The target is a thioredoxin family protein from an unclassified Haladaptatus: MTVTLKDFYADWCGPCKTQDPILDELEEDWGDVSFEKVNVDEEQDIANEYQVRSLPTLIIENDDGVVERFVGVTQREDIEAALEKASA

The starting binder is an antibody Fv: VH: EVQLVQSGPEVKKPGASIKVSCRASGYTSTSFAMTWVRQAPGQGLEWMGWIIIKSGFSNSAQKFQGRVTMTTDTSTSTAYMEVRSLRSDDTAVYYCARQDYDDDDGFYFDYWGQGTLVTVSS VL: DIVMTQSPLSLPVTLGQPASISCRSSRGLLLGDGGDFLNWFQQRPGQSPRRLIHNGSNRASGVPDRFSGSGSRTDFTLKISRVEAEDVGVYYCMQGLYEPYTFGQGTKVEIK

Predicted structure:
Amino acid sequence: MTVTLKDFYADWCGPCKTQDPILDELEEDWGDVSFEKVNVDEEQDIANEYQVRSLPTLIIENDDGVVERFVGVTQREDIEAALEKASA
Amino acid sequence: EVQLVQSGPEVKKPGASIKVSCRASGYTSTSFAMTWVRQAPGQGLEWMGWIIIKSGFSNSAQKFQGRVTMTTDTSTSTAYMEVRSLRSDDTAVYYCARQDYDDDDGFYFDYWGQGTLVTVSS
Amino acid sequence: DIVMTQSPLSLPVTLGQPASISCRSSRGLLLGDGGDFLNWFQQRPGQSPRRLIHNGSNRASGVPDRFSGSGSRTDFTLKISRVEAEDVGVYYCMQGLYEPYTFGQGTKVEIK
């Protein structure tokens, strides 16, 4: 089961910067999860595909599709619960 | 020096639409979002949403979805905000503001347009 | 939506005296070691808003040091240590953490 966390962000987005250290710590602990950053200034087609409207938005998906979507800065505990769900 | 120049004041009747423009000039940053904020007479400030001039990617507050459209003209560095089906409570000064982030200074709105008064009256 | 509540809404002050404006958010704004995402704007009569303070306590460039911001989580304060005539206007707090970004009702500062 391939698990990916997509982090939709922009350089002008202040709350996105607060999300970054949370994701950096998770990436250290969740080595089997692919952490991808999607800059909406440059990759608007991907943002539109996932219907991202607010920043930051986190999308956790596996081989079966989207497992969880978080709008706004999201705490570690909620992200970990979604990663466990996607890995199961 | 960055300047945000908005279109002039307008008087509209209920049911009409209004399109406010905000032209950005000058160069200070590699990326930013253009944010729209309105202020009804004698009232406070209300965030409406943002748009990326380069791509046209945008988001508006839920309250305005369905009535507000944000667009851009990249060749003139201009953002547009259209409000349809105007009501008397849409009377306000509409501001554009540049939203930016700096690693040292954090999140902020650093430049504001002069405002566009839109009056909706029968 | 996060509700930002300012107090007082009207603040008559004497020149040279301190002034203090309170802002309370309906939800905590601090995440980890990051900033508070609490902003303060000044709007002088007939003018557009101007950024004063961001991230709770960081003064914008060109803002006099008589302005200071403090507080955390839900309770924030803007202080003017010695009010000057040019400080007349309306002051707004804003949270910039969760969309929709929301402003307080504003505090009108006047010289009495």
């Amino acid at each position: 089961m391939t698990v990916t966390l997509k982090d939709f962000y922009a350089d002008w987005c202040g709350p996105c910067k607060t999300q970054d250290p949370i994701l950096d710590e998770l990436e250290e602990d969740w080595g089997d999860v692919s952490f991808e950053k999607v800059n909406v200034d440059e990759e608007q087609d991907i943002a539109n595909e996932y219907q991202v409207r607010s920043l930051p938005t986190l999308i956790i998906e596996n081989d079966d599709g989207v497992v969880e979507r978080f709008v706004g800065v999201t705490q570690r505990e909620d992200i970990e619960a979604a990663l466990e769900k996607a890995s199961a | 020096e960055v300047q945000l120049v908005q279109s002039g004041p307008e008087v509209k009747k209920p049911g009409a639409s209004i399109k406010v423009s905000c032209r950005a000039s000058g160069y200070t940053s590699t990326s930013f979002a253009m944010t729209w904020v309105r202020q009804a007479p004698g009232q406070g400030l209300e965030w409406m949403g943002w748009i990326i001039i380069k791509s046209g990617f945008s988001n508006s507050a839920q309250k305005f979805q369905g009535r507000v459209t944000m667009t851009t003209d990249t060749s003139t560095s201009t953002a547009y905000m259209e409000v349809r089906s105007l009501r008397s409570d849409d009377t306000a000064v509409y501001y554009c503001a540049r939203q930016d982030y700096d690693d040292d200074d954090g999140f902020y709105f650093d430049y504001w347009g002069q405002g566009t008064l839109v009056t909706v009256s029968s | 939506d996060i509700v930002m509540t300012q107090s007082p809404l009207s603040l008559p002050v004497t020149l040279g005296q301190p002034a203090s404006i309170s802002c309370r958010s309906s939800r905590g704004l601090l995440l980890g070691d990051g900033g508070d995402f609490l902003n303060w704007f000044q709007q002088r009569p007939g003018q557009s808003p101007r950024r004063l303070i961001h991230n709770g306590s960081n003064r914008a460039s060109g803002v006099p040091d008589r302005f200071s911001g403090s507080g955390s989580r839900t309770d924030f304060t803007l202080k003017i240590s010695r009010v000057e005539a040019e400080d007349v206007g309306v002051y707004y707090c804003m949270q910039g953490l969760y969309e929709p970004y929301t402003f307080g009702q504003g505090t009108k500062v006047e010289i009495k």

The site spans the target's D11–C13 loop and the helix carrying G14, P15, K17 and T18. It also includes loop residues V40–E42, helical Q44, A47 and N48, and loop residues V52–L55, V73 and Q75.

Binder residues are marked VH or VL and numbered sequentially along each chain, not by an antibody scheme; unmarked residues are the target's. Every structure and outcome here is computed, and none is measured. Each candidate is built on the current lead, initially the starting binder, and compared with it.

## Candidate 1

Does the variant with VH Q99I and VL F37Y hold the target more tightly?

Result: Seemingly not; its predicted grip loosens. In the lead, VH Q99 rests against W12, and VL F37 against G14, P15 and T18. The variant cannot be placed reliably, so neither edit can be singled out.

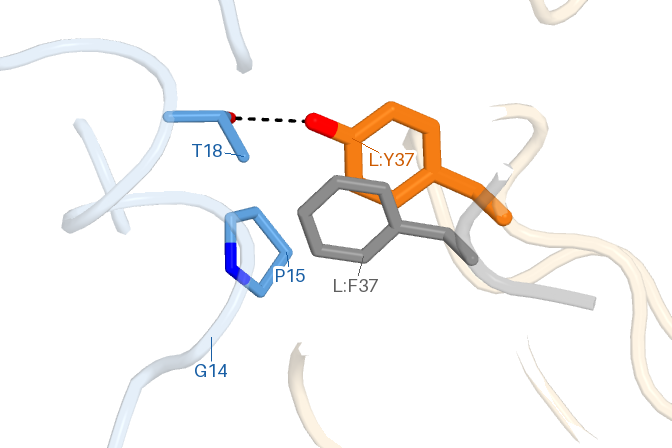
VL F37Y is shown near G14, P15 and T18, with the old side chain gray, the new orange and target residues blue. Only one of the repeated predictions is pictured each time, with dashes for its possible hydrogen bonds; some don't hold up in repeat predictions, and the text doesn't count them.

## Candidate 2

Is VL Y98N with VL E99A an improvement or a regression in binding?

Result: A large predicted regression. VL Y98 lies against G72 and V73, while VL E99 hydrogen-bonds to S54. Losing both the ring and the carboxylate may loosen this patch, but there is no dependable pose to confirm it.

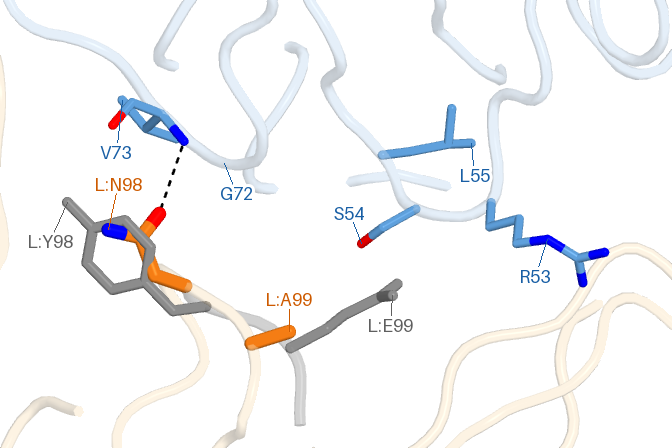
VL Y98N and VL E99A are shown near S54, G72 and V73.

## Candidate 3

Would VH I52S make the complex more or less stable?

Result: Far more stable in the prediction, and this becomes the current lead. Isoleucine touches W12 and D41; serine keeps the W12 contact and hydrogen-bonds to D41. VH S55 also gains a bond to D41, although VH N59 loses its bond to the R53 backbone. A small hydroxyl probably suits the acidic D41 better than a branched hydrocarbon does.

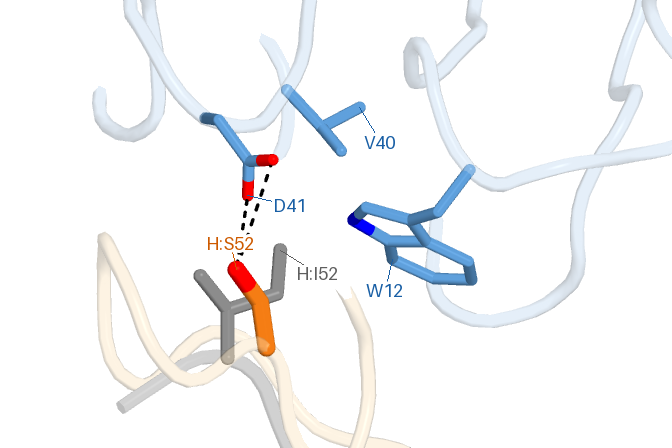
VH I52S is shown near W12, V40 and D41.

## Candidate 4

Is VL L30R affinity-enhancing, affinity-reducing or neutral?

Result: Predicted to be neutral, so the lead stays. Neither side chain touches the target consistently, which may explain why the added charge matters little. VL Y98 loses its G72 contact without evident cost.

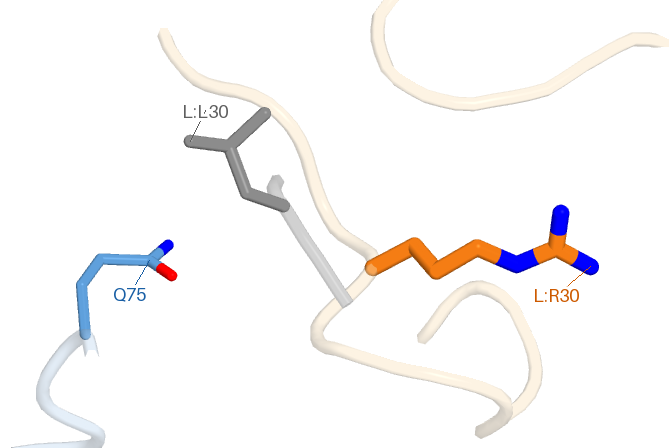
VL L30R is shown with Q75.

## Candidate 5

Does the VH F57I variant grip the target more tightly?

Result: Seemingly not; its modelled grip is far looser. Phenylalanine lies across V40, A47 and R53. With isoleucine the binder shifts, trading A47 for V52, S54 and L55, and VH S55 loses its bond to D41. The new contacts, including a backbone bond between VH S58 and R53, apparently cannot compensate.

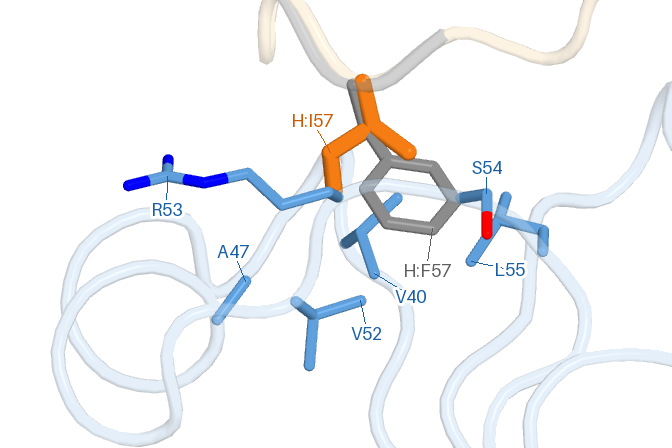
VH F57I is shown near V40, A47 and V52–L55, with the old binder overlaid on the new pose.

## Candidate 6

Do VH S55T and VL L97P improve binding or set it back?

Result: A predicted setback. Threonine preserves the D41 hydrogen bond, but proline only grazes P15, where leucine meets both P15 and V73. VH S52 also loses contact with W12. Reduced nonpolar packing is a plausible cause, though either edit could contribute.

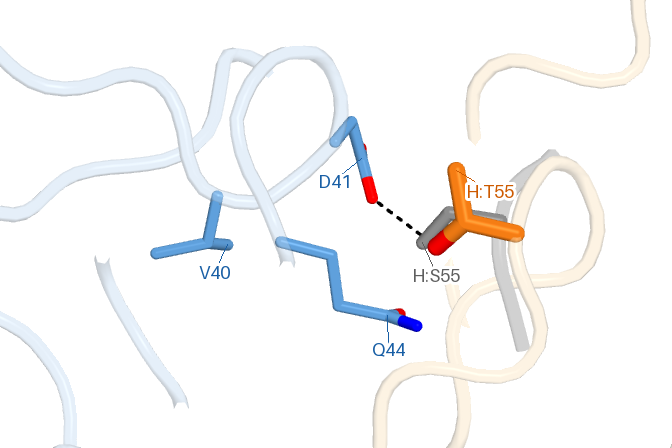
VH S55T is shown near V40, D41 and Q44.

## Candidate 7

With VH F32M and VL L97T, would the complex be more or less stable?

Result: Less stable, as computed. VH position 32 only brushes W12 either way. The shorter, more polar VL T97 gives up V73 and hardly reaches P15, suggesting that leucine's hydrophobic reach is missed.

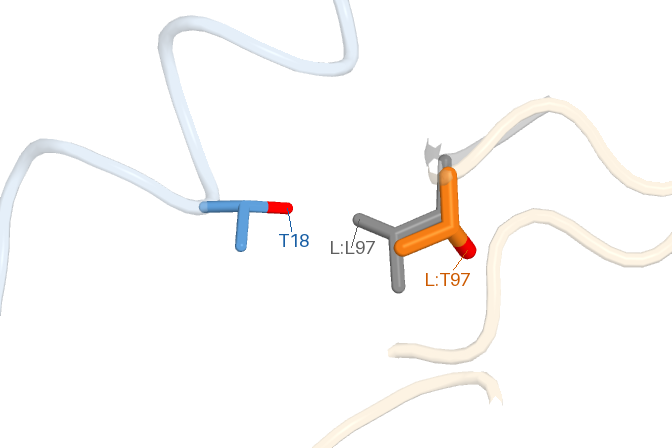
VL L97T is shown with T18, with the old binder overlaid on the new pose.

## Candidate 8

Do VH D100Y and VL L97W enhance affinity, reduce it or leave it unchanged?

Result: They reduce predicted affinity. VH position 100 stays marginal to W12. Despite its size, VL W97 only skims P15, T18 and V73, and VL L31 loses V73. Shape may matter more than bulk here, although the edits are not separated.

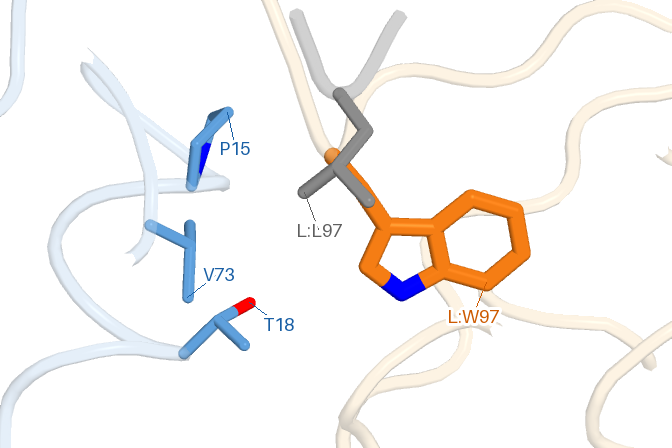
VL L97W is shown near P15, T18 and V73.

## Candidate 9

Do VH S55Q and VH S58Q tighten the binder's hold?

Result: Seemingly not; the predicted hold weakens greatly. VH Q55 bonds to the backbone of D41 instead of its side chain, while VH position 58 still scarcely meets R53. VL L97 loses V73 and VL Y98 loses G72. Glutamine may be too long to reproduce serine's bond.

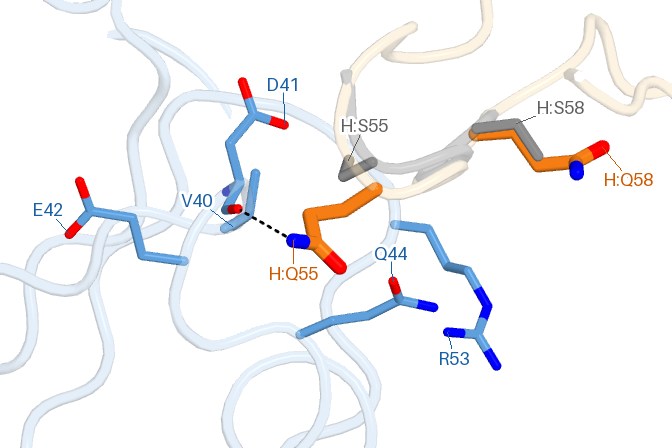
VH S55Q and VH S58Q are shown near D41, Q44 and R53.

## Candidate 10

Is VH F57L an improvement or a regression over the current lead?

Result: A regression in computed binding. Leucine keeps V40 but gives up A47 and R53, and VL packing against S54, G72 and V73 thins. Hydrophobicity alone seems not to replace the ring's broad, flat surface.

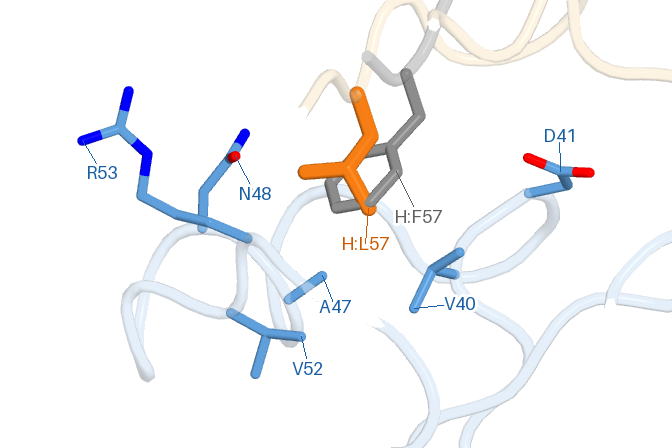
VH F57L is shown near V40, A47 and R53.

## Candidate 11

Would VH S52I with VL F37T stabilize or destabilize the complex?

Result: The modelled complex is far less stable. Restoring isoleucine removes that position's hydrogen bond to D41, and threonine abandons the ring's contacts with G14, P15 and T18. The binder shifts, and new contacts from VH Q99 and VH F107 apparently do not offset these losses.

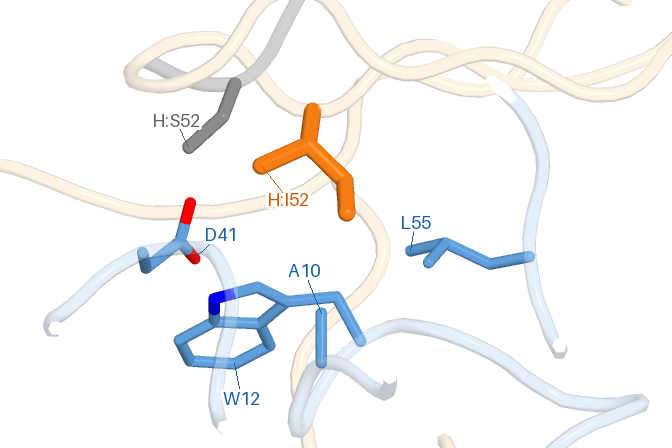
VH S52I is shown near W12, D41 and L55.

## Candidate 12

Is VH F57M with VH Y101F affinity-enhancing, affinity-reducing or neutral?

Result: Predicted to be affinity-reducing. VH F101 retains tyrosine's contacts with W12, G14 and K17, whereas methionine exchanges A47 for V52. VH N59 also loses a hydrogen bond to S54. The earlier candidates make VH F57M the likelier cause, without proving it.

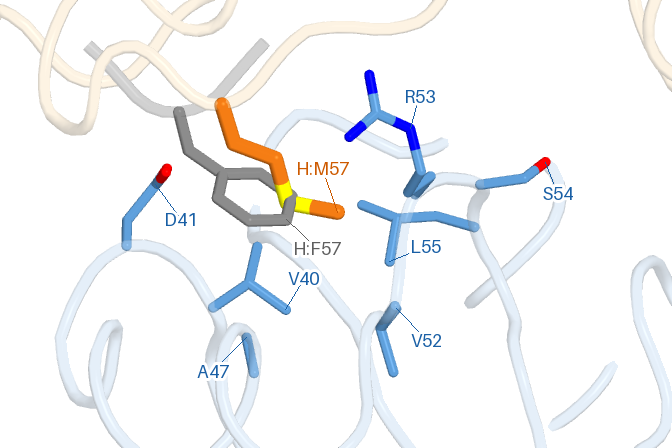
VH F57M is shown near V40, A47, V52 and R53.

## Candidate 13

Does the variant with VH F57D and VH Y108W hold on more tightly?

Result: Seemingly not; its predicted grip loosens sharply. Aspartate merely brushes Q44, leaving V40, A47 and R53, and a short, charged group probably suits that patch poorly. VH W108 gains contacts with G14 and P15 that tyrosine lacks, but VH Y101 loses W12.

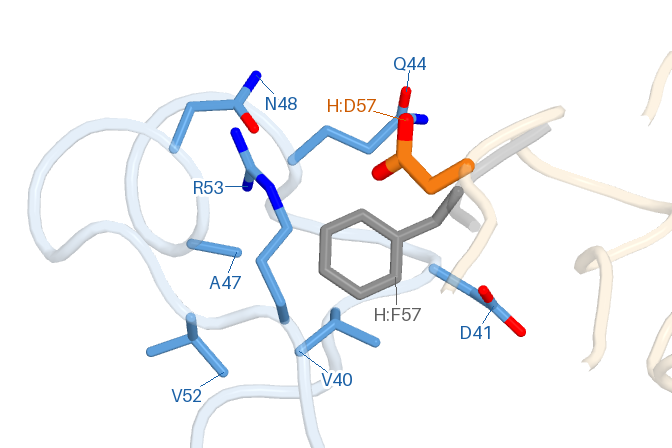
VH F57D is shown near V40, Q44, A47 and R53.

## Candidate 14

Are VH K54R and VL E99D a step forward or back for binding?

Result: A predicted step back. Arginine turns a glancing contact into a salt bridge with E42. The shorter aspartate still hydrogen-bonds to S54 but no longer rests against it, while VH F57 loses A47 and VL L97 loses V73. The lost packing may outweigh the new charge pair.

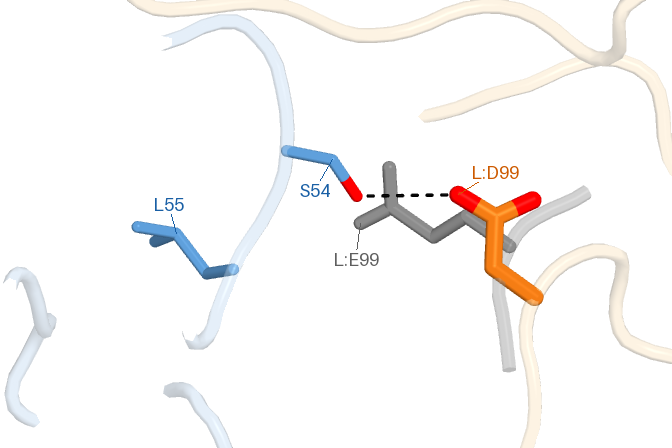
VL E99D is shown near S54 and L55.

## Candidate 15

If VH F107Y and VL F37Y go in, is the complex more or less stable?

Result: More stable by prediction, and both edits join the current lead. VL Y37 keeps the ring's contacts and adds hydrogen bonds to T18 and the G14 backbone, although VL L31 loses T18. VH Y107 reaches G14, where phenylalanine makes no lasting contact.

The added hydroxyls seem to suit the start of this helix. Because VL F37Y also appears in the unsuccessful first candidate, any benefit may depend on the accompanying edits.

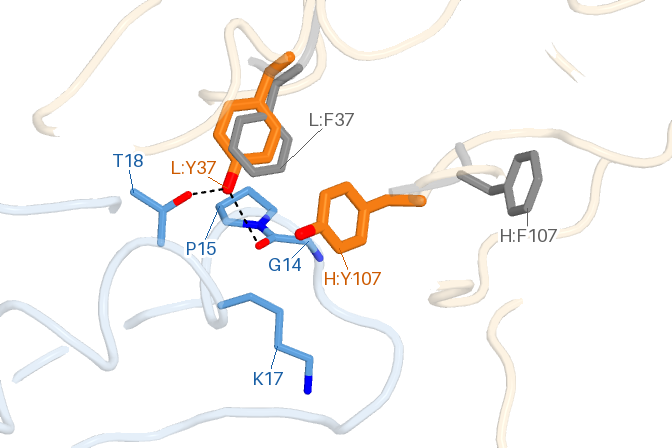
VL F37Y and VH F107Y are shown near G14, P15, K17 and T18.

## Candidate 16

Does VL G96T raise affinity, lower it or leave it alone?

Result: It greatly lowers predicted affinity. Glycine just reaches P15, threonine makes no consistent contact, and VH Q99 loses W12. These changes hardly explain so large a drop; the loop may need glycine's small size or backbone freedom.

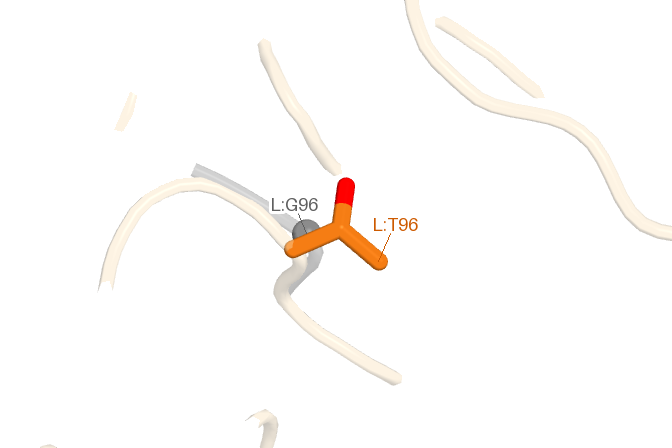
VL G96T is shown with the old binder overlaid on the new pose and no target residue near enough to draw.

## Candidate 17

Do VH D100Y and VL L31V give a tighter hold?

Result: Seemingly yes; predicted binding improves, and this becomes the current lead. Valine keeps V73 and exchanges Q75 for T18, while the VH S55 backbone gains a hydrogen bond to Q44. VH position 100 still only grazes W12. Valine may fit better beside the helix, but neither edit is tested alone.

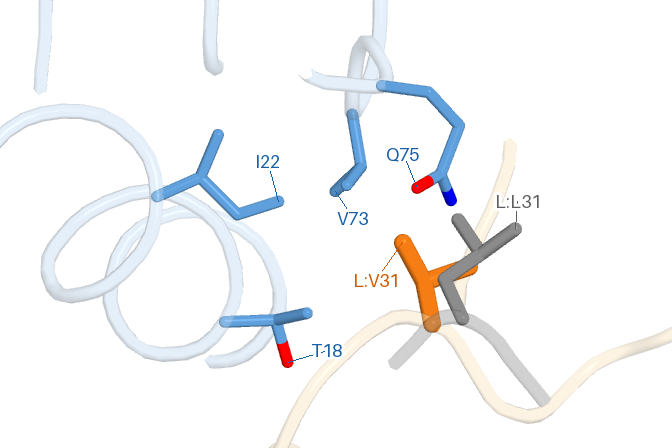
VL L31V is shown near T18, V73 and Q75.

## The final design

Candidate 17 is the best overall and is predicted to bind far better than the start. It carries VH I52S, VH D100Y, VH F107Y, VL L31V and VL F37Y: VH: EVQLVQSGPEVKKPGASIKVSCRASGYTSTSFAMTWVRQAPGQGLEWMGWISIKSGFSNSAQKFQGRVTMTTDTSTSTAYMEVRSLRSDDTAVYYCARQYYDDDDGYYFDYWGQGTLVTVSS VL: DIVMTQSPLSLPVTLGQPASISCRSSRGLLVGDGGDYLNWFQQRPGQSPRRLIHNGSNRASGVPDRFSGSGSRTDFTLKISRVEAEDVGVYYCMQGLYEPYTFGQGTKVEIK

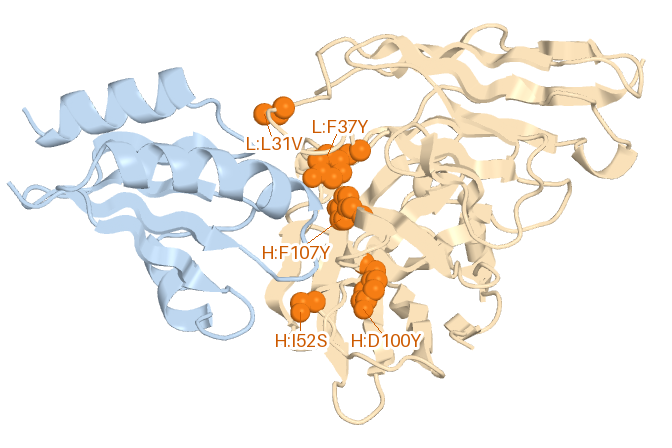
The whole final complex has the target pale blue, the binder pale orange and side chains changed from the start as orange spheres.

## What this target wants

The predictions favor small hydroxyl side chains beside D41, supplied by VH S52 and VH S55, and phenylalanine at VH position 57 across V40, A47 and R53. In the favored design, VH A33, VH W50, VH Q99 and VH Y101 surround W12.

Around G14, P15 and T18, they favor the pair VL Y37 and VH Y107, which together combine ring packing with hydrogen bonding. Aliphatic VL V31 and VL L97 add nonpolar contact, and VL E99 reaches S54.

They argue against aliphatic or acidic replacements for VH F57, isoleucine at VH position 52 and threonine in place of VL G96. Replacing VH S55, VL L97 or VL E99 also fares poorly, though only paired edits test those positions. Avoid buying a new contact at the cost of established packing and hydrogen bonds.